Scientist: The target is ubiquitin-conjugating enzyme E2 6: MASKQAHKRLMKEHADLNKAPPPFIIARPKESDILEWHYIIRGPPDTPYEGGEFWGTVIFPADYPFKPPGIKMLTPSGRFQPDRKICTSMSDYHPGSWNPAWSVATILTGLLSFMVGDEMTTGSVRSSDADRRIYAKRSHAYNMLSPFETHGPLSITS

The starting binder is this nanobody: AVQLQASGGGFVQPGGSLRLSCAASGFVFAIYTMGWFRQAPGKEREFVSYIMPVTGDTYYEDSVKGRFTISRDNSKNTVYLQMNSLRAEDTATYYCAAANPLLNPRREEEYSYWGQGTQVTVSS

Co-folded model of the target and the binder:
């Protein structure tokens, strides 16, 4: 259950996200659970992901923002293992790596920045750029069969 | 290939101004934190300023606050450092760098891409 602080904070972050959407990213909470967010990342130009569409989740803790969320990417990308948690810290798991002032916009922008780089962390996979281009091309067909496209908060047929 | 090309350094008298530019290519500039660092001869490289992607939030080391202004232009893939009221102690090689916005942008070890630097010399 979301704390009153977490609920208020995430409602503000949703409003801010709609006002100033990050490039290549769309995200919304579920109406039934403000702690469960779904996102789409569109592969940026001049990356192996160009033309791809990658869906995933951000699951916030009930005591957000004092603890970081869990992040997963569900669409196969050749960068992350589908449906496995991705580490939200890249600084060698230092205790001060989570910043409670970070918004969902910053978190997802950082995920995209990590995606387009080559750093390895928990939940990442090694693949070639050629394989990643194949995953990007196939992502639309995969997503059309996904429950997130048909039933999630980003579904156009909700 | 990633490239950060810093320019705009030079010789200036105390109290003068310079504007540094750092043109980026080979990575998705719009989603990275951009920072400036500087290194005087014989000293450790030190943090100067950073600017976040998306929100544009900025932060300055205390010694430059009020005198330096960092900005970015995503349409030109360029980050800038406007340096006013320059002092002799600002003499250094200035480096631009790029980092994942989830990392601590005041720590140089958190930056993934680095420019070659541009020399700023403030001499009375």
């Amino acid at each position: 259950m979301a704390s009153k602080q977490a609920h208020k904070r995430l409602m503000k972050e949703h409003a801010d996200l709609n006002k100033a959407p990050p490039p290549f990213i769309i995200a919304r909470p579920k109406e039934s659970d403000i702690l469960e967010w779904h996102y789409i990342i569109r592969g940026p130009p001049d990356t192996p992901y160009e033309g791809g569409e990658f869906w995933g989740t951000v699951i916030f803790p009930a005591d957000y923002p004092f603890k970081p969320p869990g992040i997963k990417m569900l669409t196969p990308s050749g960068r992350f293992q589908p449906d496995r948690k991705i580490c939200t810290s890249m600084s060698d798991y230092h205790p001060g790596s989570w910043n409670p002032a970070w918004s969902v916009a910053t978190i997802l922008t950082g995920l995209l920045s990590f995606m387009v780089g080559d750093e390895m962390t928990t939940g990442s996979v090694r693949s070639s750029d050629a394989d990643r281009r194949i995953y990007a091309k196939r992502s639309h067909a995969y997503n059309m069969l996904s429950p997130f496209e048909t039933h999630g908060p980003l579904s156009i047929t909700s | 290939a990633v490239q950060l090309q810093a320019s705009g350094g030079g010789f200036v008298q105390p109290g003068g101004s310079l504007r540094l530019s750092c043109a980026a290519s080979g990575f998705v500039f719009a989603i990275y934190t951009m920072g400036w660092f500087r290194q005087a001869p014989g000293k450790e490289r030190e943090f100067v300023s950073y600017i976040m992607p998306v929100t544009g939030d900025t932060y300055y080391e205390d010694s430059v606050k009020g005198r330096f202004t960092i900005s970015r232009d995503n349409s030109k893939n360029t980050v800038y450092l406007q340096m006013n009221s320059l002092r002799a102690e600002d003499t250094a090689t200035y480096y631009c760098a790029a980092a994942n916005p989830l990392l601590n942008p005041r720590r140089e070890e958190e930056y993934s891409y680095w420019g070659q630097g541009t020399q700023v010399t403030v001499s009375s």

Where do they meet?

Colleague: Every structure and binding effect here is predicted by a model, not measured. With each chain numbered sequentially, the site centers on the target's helical Thr109, Gly110, Leu112 and Ser113. The binder's CDR1 and CDR2 loops cover the side toward target Pro22, Phe24 and Pro44, while CDR3 reaches toward target Trp102.

Scientist: What does Pro53 to His do in the binder's CDR2?

Colleague: It is expected to reduce affinity, so the starting design remains the current lead. Proline rests against target Thr109, whereas the histidine design has no reliable placement. A small, rigid ring may fit better here.

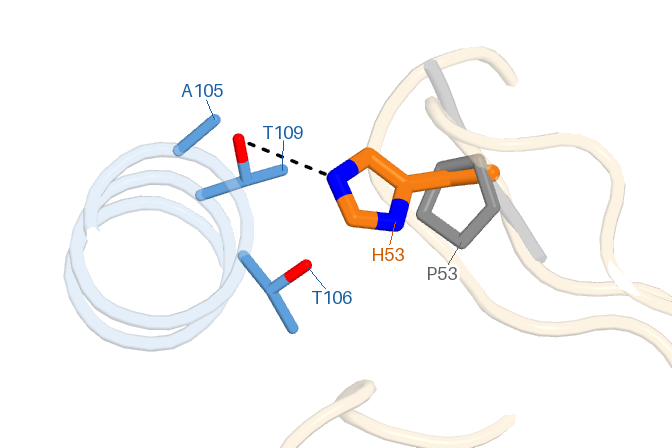
Pro53 to His near target Thr106 and Thr109, with the old side chain gray, the new one orange and target residues blue. These views use one predicted model apiece and draw its polar contacts as dashes; a bond that most other predictions lack is treated as absent in the text.

Scientist: And Ile31 to Lys, in CDR1?

Colleague: Predicted affinity falls, and isoleucine stays. It packs against target Thr109, Leu112 and Ser113. The lysine design's position is uncertain, but burying a charge on that partly nonpolar surface is probably costly.

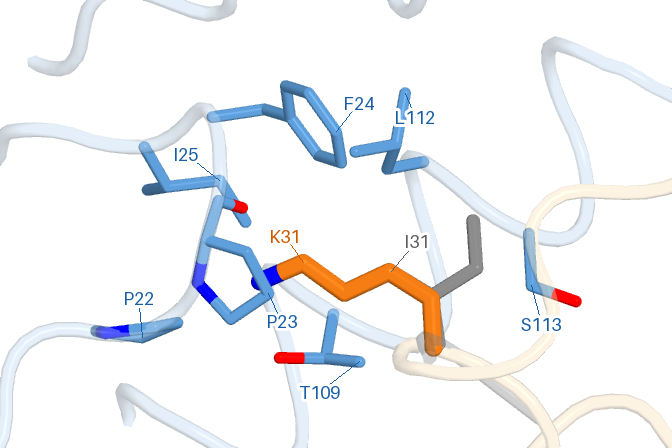
Ile31 to Lys, overlaid on the earlier pose, with target Thr109, Leu112 and Ser113.

Scientist: What about combining Ala30 to Glu and Tyr32 to Leu in CDR1 with Val54 to Lys in CDR2?

Colleague: Together they are expected to reduce affinity, and none is kept. Ala30 grazes target Pro23, Tyr32 hydrogen-bonds to the backbone of target Ser113, and Val54 contacts target Pro22 and Thr109. No convincing complex emerges afterward. Charges beside prolines or a lost hydrogen bond could be responsible.

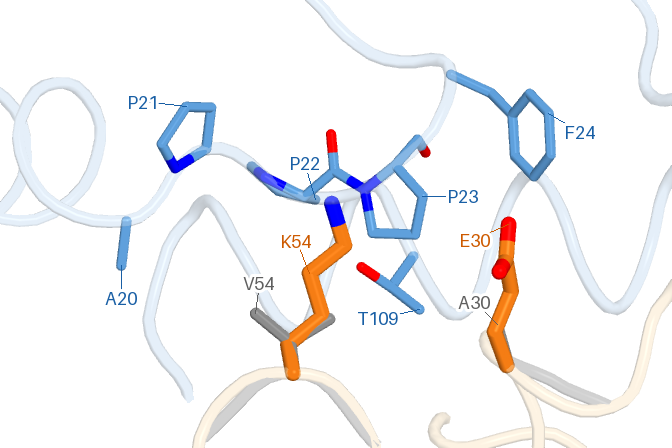
Val54 to Lys and Ala30 to Glu, overlaid on the earlier pose, with target Pro22, Pro23 and Thr109.

Scientist: How does Leu103 to Tyr fare in CDR3?

Colleague: It is expected to enhance affinity greatly, and this design becomes the current lead. Leucine touches target Ser91; tyrosine instead lies against target His94 and hydrogen-bonds to Glu119. A ring tipped with a hydroxyl seems to suit these polar loop residues, although binder Leu102 loses contact with target Ile107.

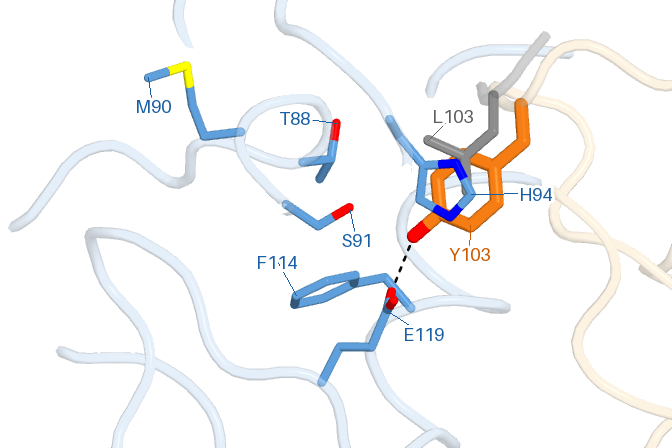
Leu103 to Tyr with target Ser91, His94 and Glu119.

Scientist: And its binder neighbor, Leu102 to Val?

Colleague: That is expected to reduce affinity, so leucine stays. Both side chains meet target Trp102, Thr106 and Gly110, leaving the difference unexplained by contacts.

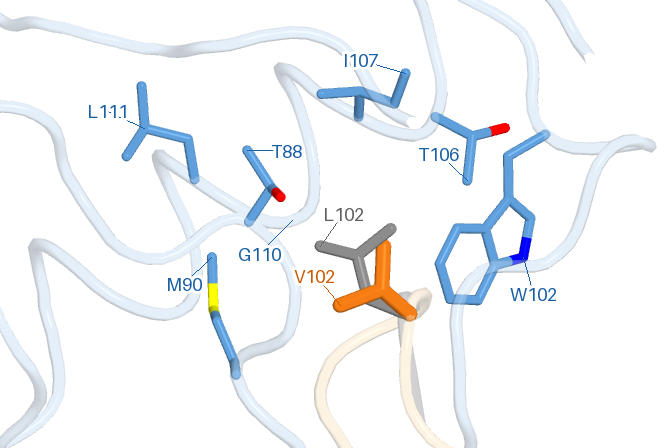
Leu102 to Val with target Trp102, Thr106 and Gly110.

Scientist: What happens with Val54 to Met?

Colleague: Modelled affinity drops, and the current lead stands. Either residue sits against target Pro22, so the longer, more flexible methionine gains no new partner.

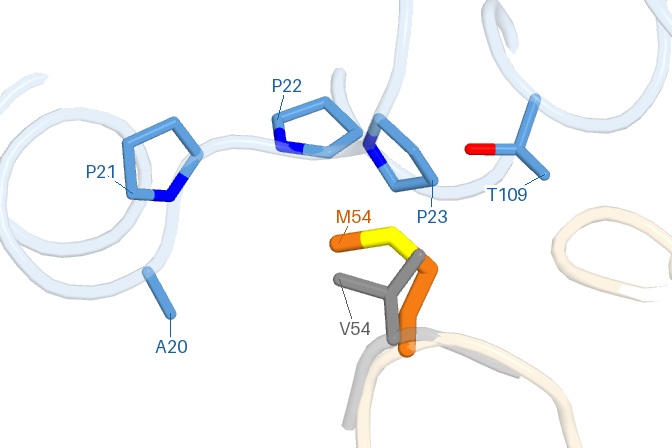
Val54 to Met with target Pro22 and Thr109.

Scientist: What about Tyr32 to His?

Colleague: This mutation is expected to enhance affinity and joins the current lead. By now Tyr32 only brushes target Ser113 and Val116. Histidine packs against Ser113 and hydrogen-bonds to it, while binder Val28 gains contact with Val116. The smaller ring may let CDR1 settle closer.

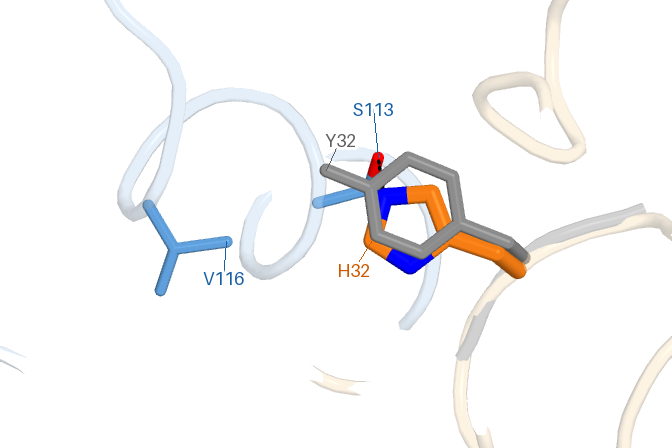
Tyr32 to His with target Ser113 and Val116.

Scientist: Suppose Ile31 to Pro comes with Asn100 to Pro and Glu110 to Asp, the latter two in CDR3?

Colleague: A large reduction in affinity is expected, and all are dropped. Beforehand, Ile31 covers the target helix, Asn100 hydrogen-bonds to target Ser113 and the Gly110 backbone, and binder Glu110 touches target His94. The new design cannot be placed confidently. Prolines could distort the loops and remove hydrogen bonds, but the effects are inseparable.

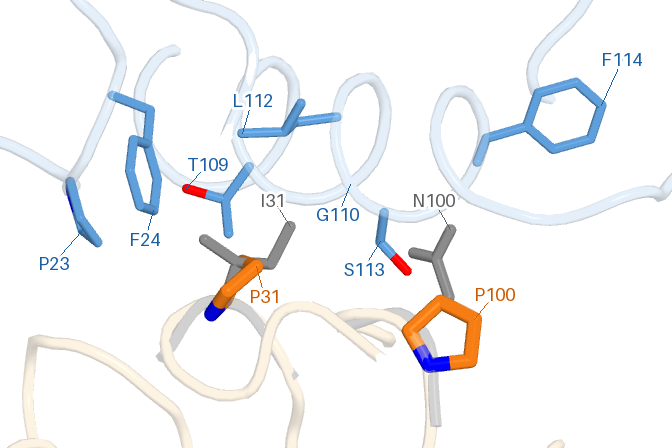
Ile31 to Pro and Asn100 to Pro, overlaid on the earlier pose, with target Thr109, Gly110 and Ser113.

Scientist: And Asn100 to Thr alone?

Colleague: It is expected to reduce affinity sharply, so asparagine stays. No dependable arrangement is found with threonine. Though polar, it is shorter and branched, and probably cannot reproduce the hydrogen bonds to target Gly110 and Ser113.

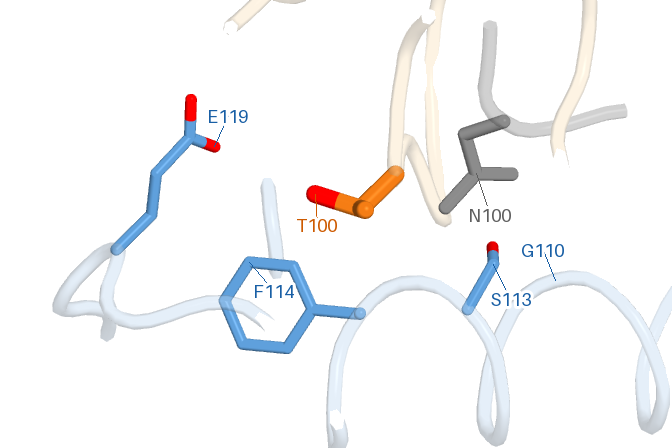
Asn100 to Thr with target Gly110, Ser113 and Phe114.

Scientist: How about Asn100 to Ala?

Colleague: Predicted affinity again falls steeply, leaving the current lead unchanged. The binding geometry is unresolved, but a methyl group cannot make asparagine's side-chain hydrogen bonds. Taken with threonine, this suggests that both the amide's reach and its polarity matter.

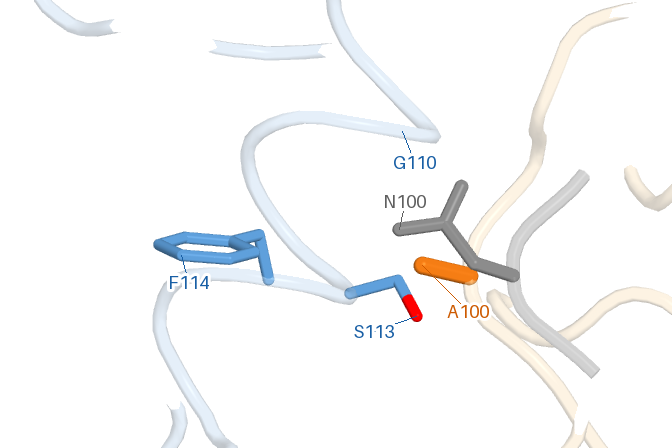
Asn100 to Ala with target Gly110 and Ser113.

Scientist: What does Thr55 to Ser do in CDR2?

Colleague: It is expected to enhance affinity and is carried forward. Neither residue touches the target consistently, so the contacts offer no explanation.

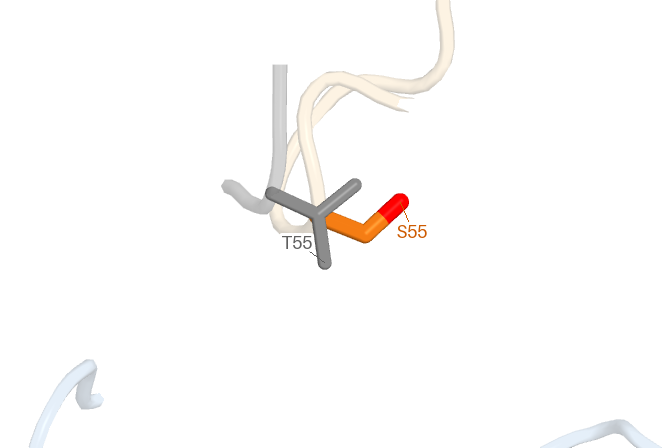
Thr55 to Ser, with no target residue near enough to draw.

Scientist: And Val54 to Asn?

Colleague: Expected affinity is about the same, and valine stays. Asparagine keeps the contact with target Pro22 and adds a hydrogen bond to Thr109. The cost of stripping water from the amide may offset that bond.

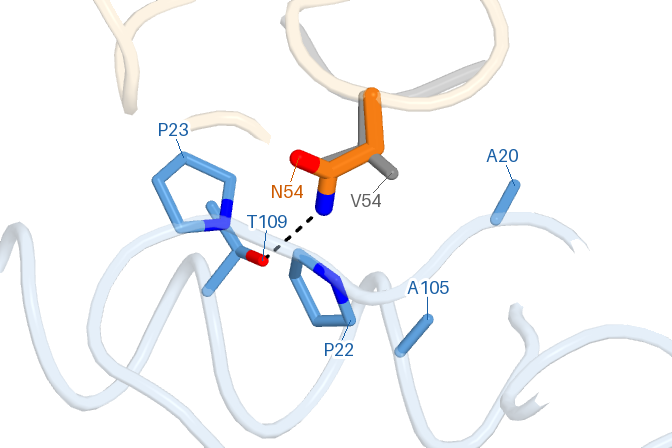
Val54 to Asn with target Pro22 and Thr109.

Scientist: What comes of Ala30 to Ile with two CDR3 mutations, Ala99 to Thr and Leu102 to Val?

Colleague: The combination is expected to enhance affinity, and all three enter the current lead. Where alanine skims target Pro23, Ile30 packs against both Pro23 and Phe24, though binder Val28 loses Phe24. Position 99 has no lasting contact either way. Val102 keeps target Trp102, Thr106 and Gly110 but gives up Ile107, which leucine has meanwhile regained. Since valine alone lowers predicted affinity in an earlier design, Ile30's nonpolar packing is a plausible contributor, but no design isolates it.

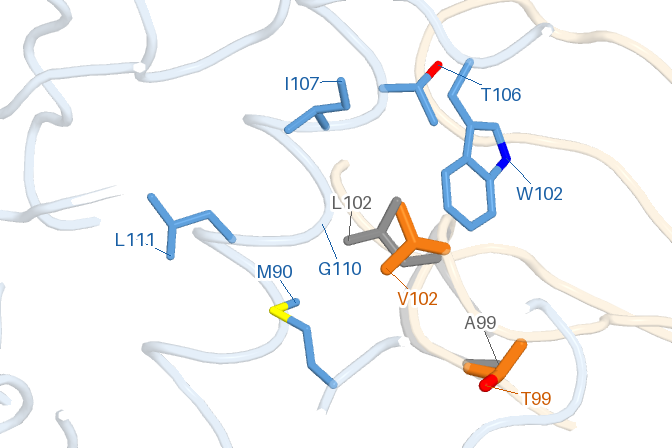
Leu102 to Val and Ala99 to Thr with target Trp102, Thr106 and Ile107.

Scientist: What about His32 to Tyr, Val102 to Phe and Tyr103 to Gly together?

Colleague: They are expected to reduce affinity greatly and are not kept. In the current lead, His32 bonds to target Ser113, Val102 sits against the helix, and Tyr103 now hydrogen-bonds to both target His94 and Glu119. The altered binder has no clear placement. Glycine removes the bonding side chain and phenylalanine may crowd the helix, but each mutation's share is unknown.

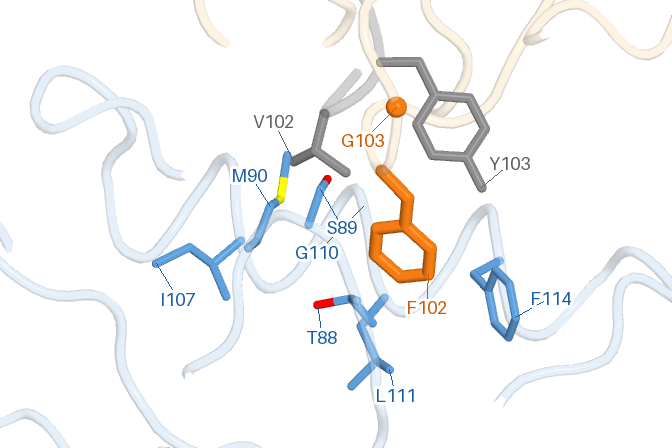
Val102 to Phe and Tyr103 to Gly with target Met90, Ile107 and Phe114.

Scientist: And Ile31 to Gln with Pro101 to His and Glu110 to Trp in CDR3?

Colleague: Much weaker binding is predicted, so the current lead holds. Ile31 packs against target Phe24 and the helix, Pro101 against target Thr109 and Gly110, while binder Glu110 just reaches target His94. With no trustworthy complex afterward, added polarity at 31 and bulk at 101 are only possible causes.

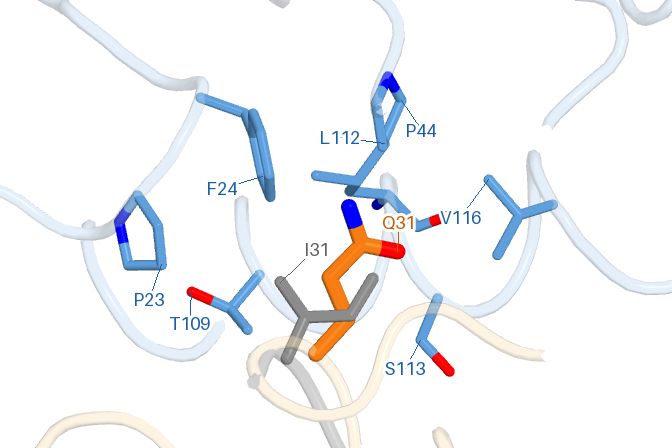
Ile31 to Gln, overlaid on the earlier pose, with target Phe24, Leu112 and Ser113.

Scientist: How does Arg107 to Ser fare in CDR3?

Colleague: It is expected to reduce affinity, so arginine stays. Neither residue makes a persistent target contact, and the cause is unclear.

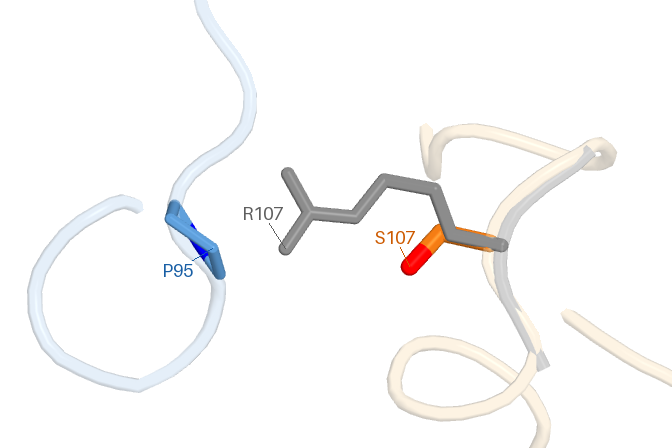
Arg107 to Ser with target Pro95.

Scientist: Which design is best overall?

Colleague: The one carrying Ala30 to Ile, Tyr32 to His, Thr55 to Ser, Ala99 to Thr, Leu102 to Val and Leu103 to Tyr. Its interface is confidently modelled, and its expected affinity is far above the starting design's. Its sequence is: AVQLQASGGGFVQPGGSLRLSCAASGFVFIIHTMGWFRQAPGKEREFVSYIMPVSGDTYYEDSVKGRFTISRDNSKNTVYLQMNSLRAEDTATYYCAATNPVYNPRREEEYSYWGQGTQVTVSS

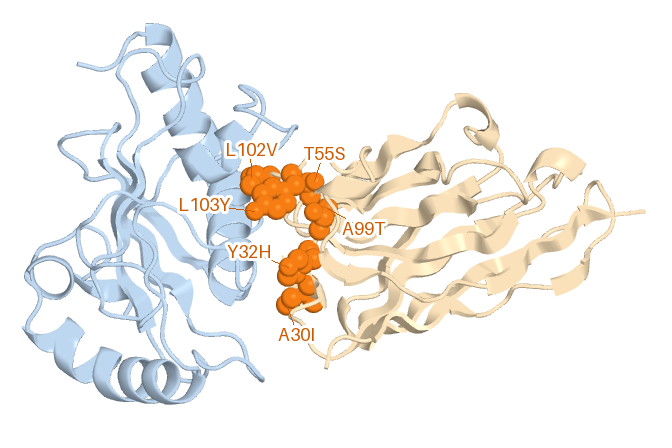
The final complex, with the target pale blue, the binder pale orange and the changed side chains as orange spheres.

Scientist: So what does this target want from a binder?

Colleague: The predictions favor well-placed hydrogen bonds: binder Asn100 to target Gly110 and Ser113, His32 to target Ser113, and Tyr103 to target His94 and Glu119. Around these they favor nonpolar packing, with binder Val28, Ile30 and Ile31 covering the target from Pro23, Phe24 and Pro44 to the helix, Pro101 against the helix, and an aliphatic residue at 102 beside target Trp102. Binder position 54 accepts valine or asparagine. Pro53, Ser55 and Arg107 are also preferred, despite lacking steady contacts in the final complex. The predictions argue against replacing Asn100, against lysine at 31, histidine at 53 or methionine at 54, and, on the evidence of a combined design, against removing Tyr103's side chain.